# Nanobody variants against a plant PCNA domain protein

The target is a proliferating cell nuclear antigen (PCNA) N-terminal domain-containing protein from Amygdaloideae.

Target sequence: MFGLSIDQGAVRLLRRAVAPFIQMPCFYGKMYISPDDLTFIAASTPNPTVHNPSVVTTLRLRPSFFSNFNCDESLCLVVDLNHLYHILCLARDDDYLGIYGNGTHDRISIVLLGAATRDFRDADMDVVSIHHGQMNVPQFQYEYQVIVGIPSMLFRTSIVELHQFGVTVFAEVTDTQVKFSVGNEQVVFSKELEQCVIGGAVSEDPVSLVFSLWHVQAMVHASAVSDRVWLLGQSNGLHVMLNCPVGESGNRMFYFG

Starting nanobody, numbered sequentially along the chain: EVQLVESGGGLVQPGGSLRLSCAASGFTISDYRMSWVRQAPGKGLEWIGRIYSKGSLVYNPSLQSLVTISRDNSKNTLYLQMNSLRAEDTATYYCARMPESDQESTGYWGQGTTVTVSS

Backbone model:
């Protein structure tokens, strides 16, 4: 049994945090609820005809994101993310929003209450399947040695421009700059010009990171929620993660590699 | 005409118990999902729980140990039993008939009944 609710005024942030899921072909996702957090996990499904890459994305919300967070046992529920987003779109920004499980874990009740308008909406969202047990979250499987912070607006404009030329981004990171390349097009972020912050295991020798713009609109929506995004990579380039903060208590993450 | 009238509120001492009633008219209560909601002074709304037309229940887990929702179909009345009341349970309590689908923007609310928990 679980229940969580958010303060009036926080509904907009939740809606925007969930929105990237609908920008990807991932209709079902895993809703993991534990005493430590609420985490949604989805992966884009490869299409054999198009050969698109699989991208895993997560939305993690810590209990401090919520005005009330109650969870006695860890649960993993498979849910329709499009239905969840549709319900969030019915909500006004200052509504009370509550999400409640039942004892059999076959339905989720979503309650929307407007005090000023006396609006009352609710929805029952079906649980496709239920799993008890350990959540597998990629960020706990990898250690990243390189970290780059980029102002969100600069990141968004750059990836939209680069997407016109292809979907594979080569990011070369040194101790002074980050360069994104797609085909013959390049965008450079200079540390000296305060266009990025760079940390970790970097030197004047480039570390090459690779990520995909196949789901560029999901990344655009995710980066719009905060002022800065964080690109993390292993020094060998095998695994890359984009972290888009959601308020002070949440993270939207995309895993490449 | 659809009406919901809450009653049974009042002053109660901490640790006390109180049973609220919601008399429905203009519709059959067992045909609809029904909810209890409260609003403490200066605070936002808080959902308490729901009874489905077939009688199953879902509660807000933060309140589940304090409350019990029931109904009497012969009286067309919804009840909220509250036990071990605390000062923070001081609020106006409303019953509501839920909309039939998530496409609807409104349901019906009662006028509310006020519970004050004070020594």
């Amino acid at each position: 049994m679980f229940g969580l609710s958010i303060d009036q005024g926080a509904v907009r942030l939740l809606r925007r945090a969930v929105a990237p899921f609908i920008q990807m072909p991932c209709f079902y996702g895993k809703m993991y609820i534990s005493p430590d957090d609420l985490t949604f996990i989805a992966a884009s499904t490869p299409n054999p005809t198009v050969h698109n890459p699989s991208v895993v994305t997560t939305l993690r919300l810590r209990p401090s994101f919520f005005s009330n967070f109650n969870c006695d046992e860890s649960l993993c529920l498979v849910v329709d993310l499009n239905h969840l987003y549709h319900i969030l779109c019915l909500a006004r920004d200052d509504d009370y929003l509550g999400i409640y499980g039942n004892g059999t874990h076959d339905r989720i009740s979503i309650v929307l209450l407007g005090a000023a308008t006396r609006d009352f909406r609710d929805a029952d969202m079906d649980v496709v399947s239920i799993h008890h047990g350990q959540m597998n979250v990629p960020q706990f499987q990898y250690e990243y040695q390189v970290i780059v912070g980029i102002p969100s607006m600069l990141f968004r404009t750059s990836i939209v421009e680069l997407h016109q030329f292809g979907v594979t981004v080569f990011a070369e990171v040194t101790d002074t700059q980050v360069k994104f390349s797609v085909g013959n097009e390049q965008v450079v972020f200079s540390k000296e010009l305060e266009q990025c912050v760079i940390g970790g295991a970097v030197s004047e020798d480039p570390v090459s990171l690779v990520f995909s713009l196949w789901h560029v609109q999901a990344m655009v929506h995710a980066s719009a929620v905060s002022d800065r995004v964080w690109l993390l990579g292993q020094s060998n380039g095998l695994h890359v993660m984009l972290n888009c903060p959601v308020g002070e208590s949440g993270n939207r993450m995309f895993y490449f590699g | 005409e659809v009406q919901l009238v809450e009653s049974g509120g009042g002053l109660v001492q901490p640790g006390g118990s109180l049973r609220l009633s919601c008399a429905a008219s203009g519709f059959t209560i067992s045909d609809y999902r029904m909810s209890w909601v409260r609003q403490a002074p200066g605070k936002g709304l808080e959902w308490i729980g729901r009874i489905y037309s077939k009688g199953s229940l879902v509660y807000n887990p933060s309140l589940q140990s304090l409350v019990t929702i029931s109904r009497d179909n012969s009286k067309n009345t919804l009840y909220l039993q509250m036990n071990s009341l605390r000062a923070e349970d001081t609020a106006t309590y409303y019953c509501a008939r839920m909309p039939e689908s998530d496409q609807e923007s409104t349901g019906y609310w009662g006028q509310g009944t006020t519970v004050t928990v004070s020594s």

All structures and binding outcomes here are predicted from modeled complexes, not measured.

## Mutant 1: D102Y

Q: Is D102Y predicted to be deleterious to binding?

A: No, it is neutral, and the start remains the running best. Binder position 102, in CDR3, trades a hydrogen bond to target H83 for packing against target I87 and L90, while binder R33 loses its salt bridge to target D124. The gains and losses may cancel.

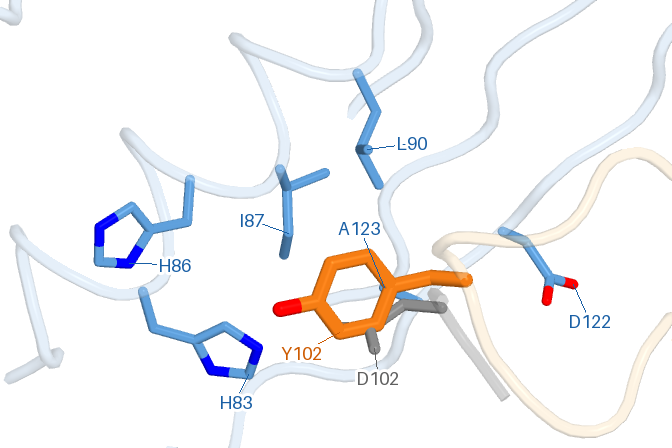
D102Y, with the old side chain gray, the new one orange, and target H83, H86, I87, L90, D122 and A123 blue. Only one of the repeated predictions is pictured each time, with dashes for its possible hydrogen bonds; the text goes by what most predictions agree on, which may be fewer bonds.

## Mutant 2: Y52K+V58A

Q: Can Y52K+V58A be regarded as beneficial for modeled engagement of the target?

A: No, it is highly detrimental. In the binder's CDR2, Y52 hydrogen-bonds to target S109 and D124, and V58 grazes the region around target Y100. The mutant cannot be placed reliably, so its contacts are unknown, and neither change can be blamed alone.

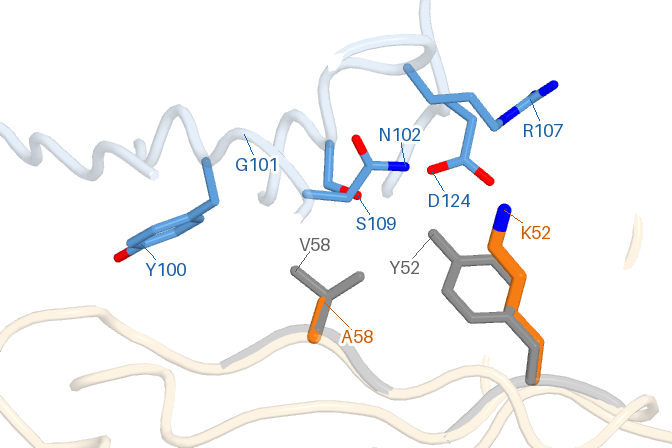
Y52K+V58A laid onto the earlier pose, near target Y100, N102, S109 and D124.

## Mutant 3: R33Q+S101I

Q: Up, down, or flat: predicted binding after R33Q+S101I?

A: Far down, with no dependable model of the complex. Binder R33, in CDR1, forms salt bridges with target D122 and D124, whereas S101, in CDR3, only skims D122. Losing the positive charge is a plausible cause, though the isoleucine may contribute.

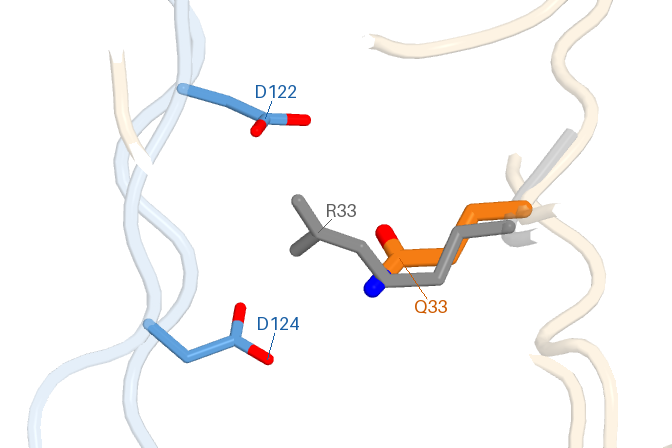
R33Q beside target D122 and D124.

## Mutant 4: D102R+E104I

Q: Does D102R+E104I weaken or strengthen the predicted association?

A: It strengthens it greatly and becomes the running best. Binder R102 gives up the hydrogen bond to target H83 and forms a salt bridge with target D126, despite lying near the target's positive R107. Where binder E104 hardly reaches target R121, I104 packs against target L90, L112 and R121. Binder S105 also gains a backbone hydrogen bond to target D122. Isoleucine probably suits the leucines better than glutamate does, but this pair does not separate the two changes.

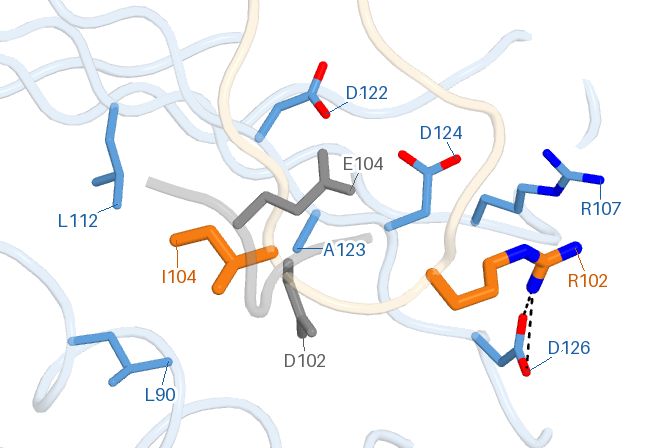
D102R+E104I, with the old binder laid onto the new pose, near target L90, R107, L112 and D126.

## Mutant 5: Q103E

Q: Is Q103E expected to be deleterious to binding?

A: No, it is neutral and is not kept. Both side chains at this CDR3 position merely brush target D122 and A123, and glutamate also brushes target H86. The contact is probably too slight for the charge to matter.

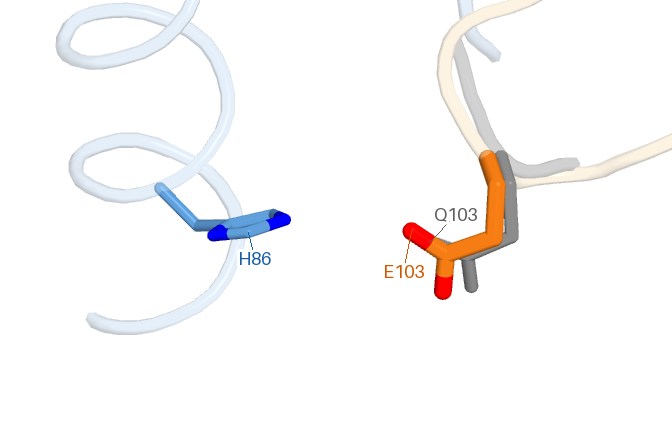
Q103E beside target H86.

## Mutant 6: R102G

Q: Can R102G be regarded as beneficial for predicted engagement?

A: No, it is strongly detrimental. Glycine loses the salt bridge to target D126 and the packing against target R107 and D124, and binder I104 loses contact with target L112. Beyond removing a side chain, glycine may make CDR3 too flexible to hold its shape.

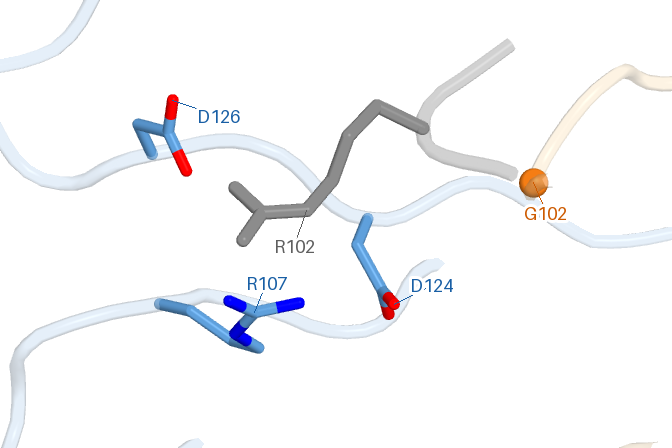
R102G near target R107, D124 and D126.

## Mutant 7: R50E

Q: Up, down, or flat: computed binding after R50E?

A: Sharply down, and the mutant has no trustworthy placement. Binder R50, in CDR2, hydrogen-bonds to target S109 and pairs with target D122 and D124. Reversing its charge likely turns attraction to those aspartates into repulsion.

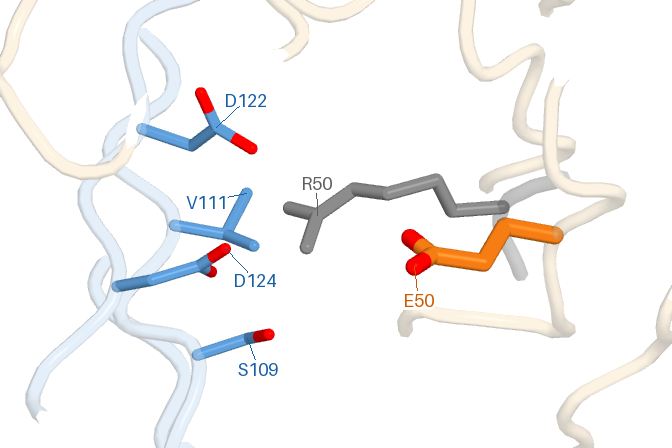
R50E near target S109, V111, D122 and D124.

## Mutant 8: R102D+I104F

Q: Does R102D+I104F weaken or strengthen the modeled association?

A: It weakens it greatly. Binder position 102 loses its salt bridge to target D126, and F104 keeps target R121 but misses L90 and L112. The backbone bond from binder S105 to target D122 also disappears. CDR3 seems to loosen broadly, which cannot be assigned to either change alone.

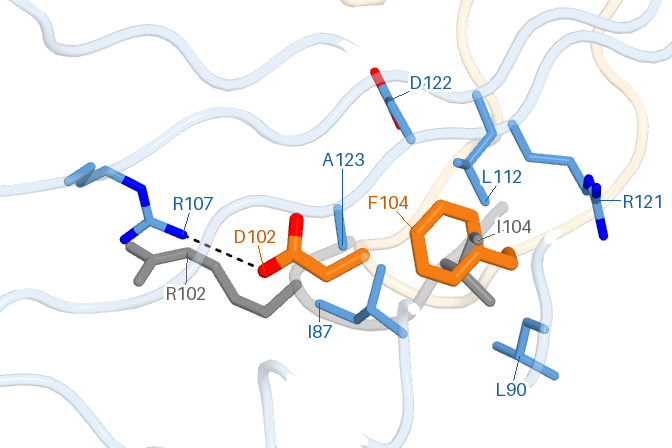
R102D+I104F near target I87, L90, R107, L112 and R121.

## Mutant 9: R102S+S105H

Q: Is R102S+S105H deleterious to predicted binding?

A: No, it is neutral, and the running best stands. These CDR3 changes leave only glancing contacts in place of the salt bridge to target D126 and the backbone bond to target D122. The contacts do not explain why those losses are tolerated.

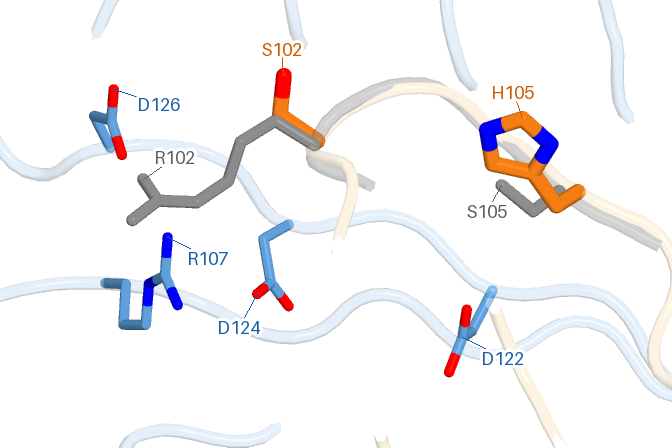
R102S+S105H near target R107, D122, D124 and D126.

## Mutant 10: R33N+Y52H

Q: Can R33N+Y52H be expected to benefit engagement of the target?

A: No, it is severely detrimental. Binder N33 lacks arginine's salt bridges to target D122 and D124, and H52 lacks tyrosine's hydrogen bonds to target S109 and D124. CDR3 sheds contacts too. A poorer hold on the acidic strand is the likely cause, with each change's share unknown.

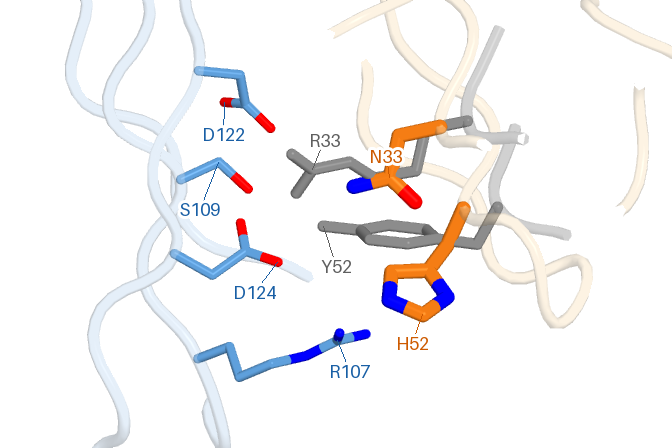
R33N+Y52H near target R107, S109, D122 and D124.

## Mutant 11: M98T

Q: Up, down, or flat: predicted binding after M98T?

A: Up, and the change joins the running best. Like methionine, threonine at this CDR3 position rests against target F120 and D122. It loses target R121 but adds a hydrogen bond to D122, while binder V37 gains packing against target F120. A smaller, polar side chain appears to suit this boundary between aromatic and acidic residues.

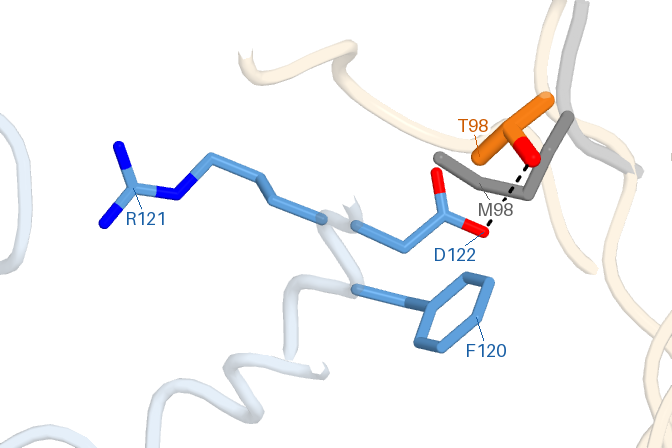
M98T beside target F120, R121 and D122.

## Mutant 12: V58L

Q: Does V58L weaken or strengthen the computed association?

A: It strengthens it and is carried forward. Valine in CDR2 packs against target N102, and the longer leucine reaches target Y100 as well. Covering that aromatic ring seems to outweigh the loss of binder Y52's hydrogen bond to target S109.

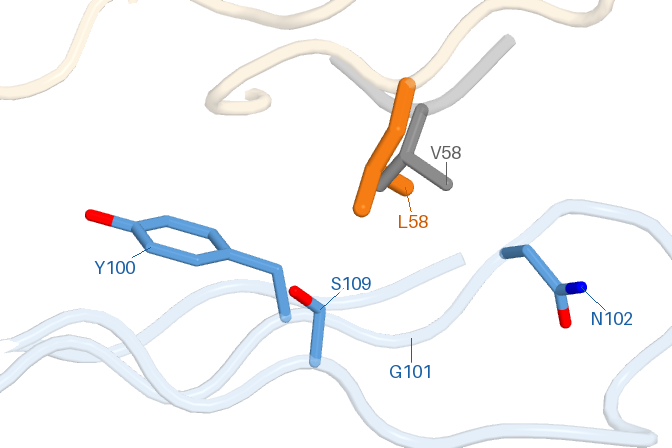
V58L near target Y100, G101, N102 and S109.

## Mutant 13: I104F

Q: Is I104F alone predicted to be deleterious to binding?

A: No, it is neutral, so isoleucine stays. Both side chains lie against target L90, L112 and R121 through A123. In this running best, the patch apparently accepts either a branched or an aromatic hydrophobic residue.

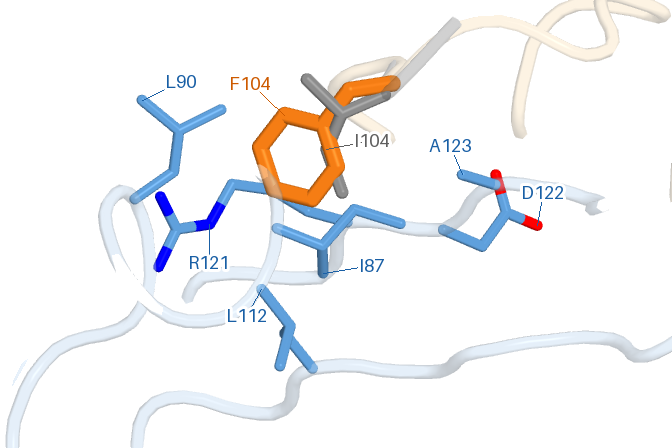
I104F near target I87, L90, L112 and R121.

## Mutant 14: R102W

Q: Can R102W be regarded as beneficial for modeled engagement?

A: No, it is detrimental. Tryptophan replaces the salt bridge to target D126 with packing against target R107, D124 and D126, plus a backbone hydrogen bond to target H83. Its bulky ring may shield those charges from water without compensating them.

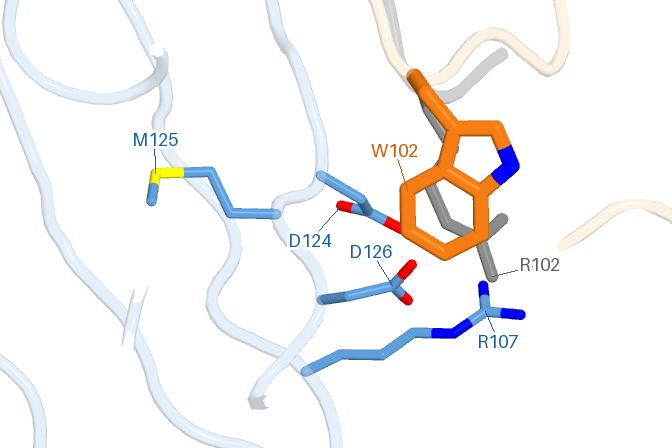
R102W near target R107, D124, M125 and D126.

## Mutant 15: T106I

Q: Up, down, or flat: expected binding after T106I?

A: Flat, so threonine stays. Binder T106, in CDR3, lightly touches target F120 and R121, and isoleucine sits more closely against R121. Nonpolar contact with this charged residue seems to add little.

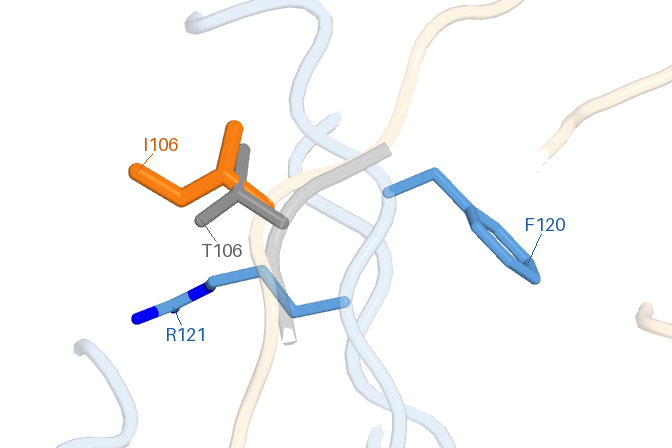
T106I beside target F120 and R121.

## Mutant 16: S105K

Q: Does S105K weaken or strengthen the predicted association?

A: It does neither and is not kept. Serine and lysine make the same backbone-to-backbone hydrogen bond with target D122, which probably explains why the side chain matters little.

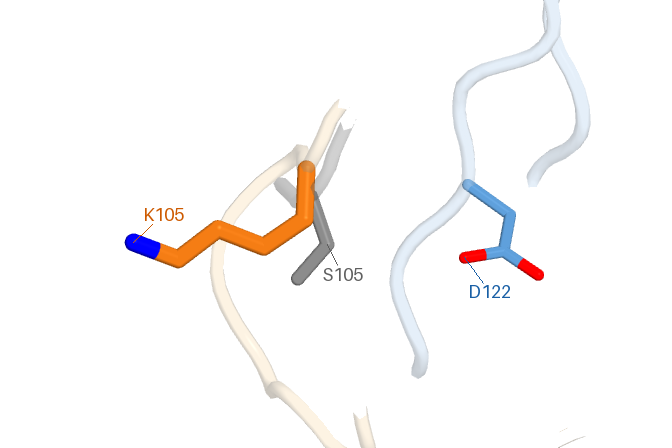
S105K beside target D122.

## Mutant 17: R102D

Q: Is R102D alone deleterious to computed binding?

A: No, it is neutral, and arginine stays. The salt bridge to target D126 gives way to two neighboring negative charges, while binder G110 gains a backbone hydrogen bond to target R118. The bridge therefore appears dispensable here. R102D and I104F are each tolerated in this running best, and their earlier joint penalty may reflect either the combination or the absence of M98T and V58L.

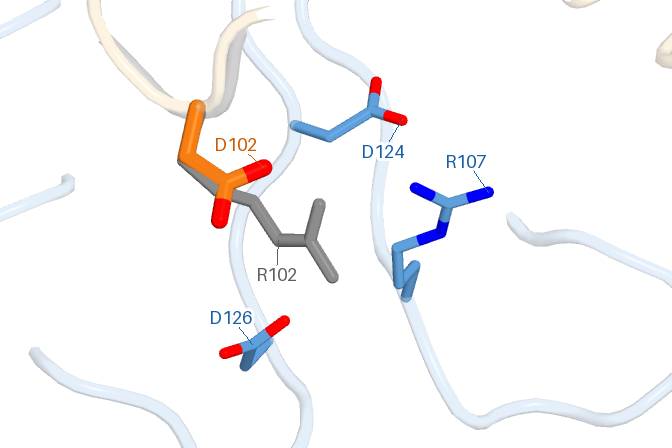
R102D near target R107, D124 and D126.

## What the predictions favor

The best design overall carries V58L+M98T+D102R+E104I and is predicted to bind far better than the start, with a confidently modeled interface.

Final sequence: EVQLVESGGGLVQPGGSLRLSCAASGFTISDYRMSWVRQAPGKGLEWIGRIYSKGSLLYNPSLQSLVTISRDNSKNTLYLQMNSLRAEDTATYYCARTPESRQISTGYWGQGTTVTVSS

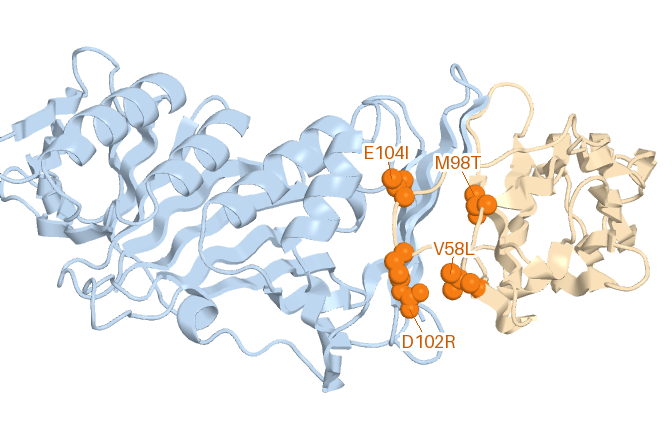
The whole final complex, with the target pale blue, the binder pale orange and side chains that differ from the start as orange spheres.

The predictions favor positive charges and hydrogen-bond donors facing target D122 and D124: binder R33, R50, Y52 and T98. Single changes support R50 and T98, while the case for R33 and Y52 rests on paired changes.

They also favor hydrophobic side chains on either side, with leucine at binder position 58 against target Y100, and isoleucine or phenylalanine at 104 against target L90 and L112. The binder's framework residues V37, L45, W47, P61 and W109 cover a surface that includes target Y96, Y100, L113 and F120, although no mutant tests them.

Binder positions 103, 105 and 106 tolerate the changes tried, and 102 can take either charge. The predictions disfavor glycine or tryptophan at 102, an acidic residue at 50, and combinations that strip the contacts of binder R33 or Y52 from the target's acidic strand.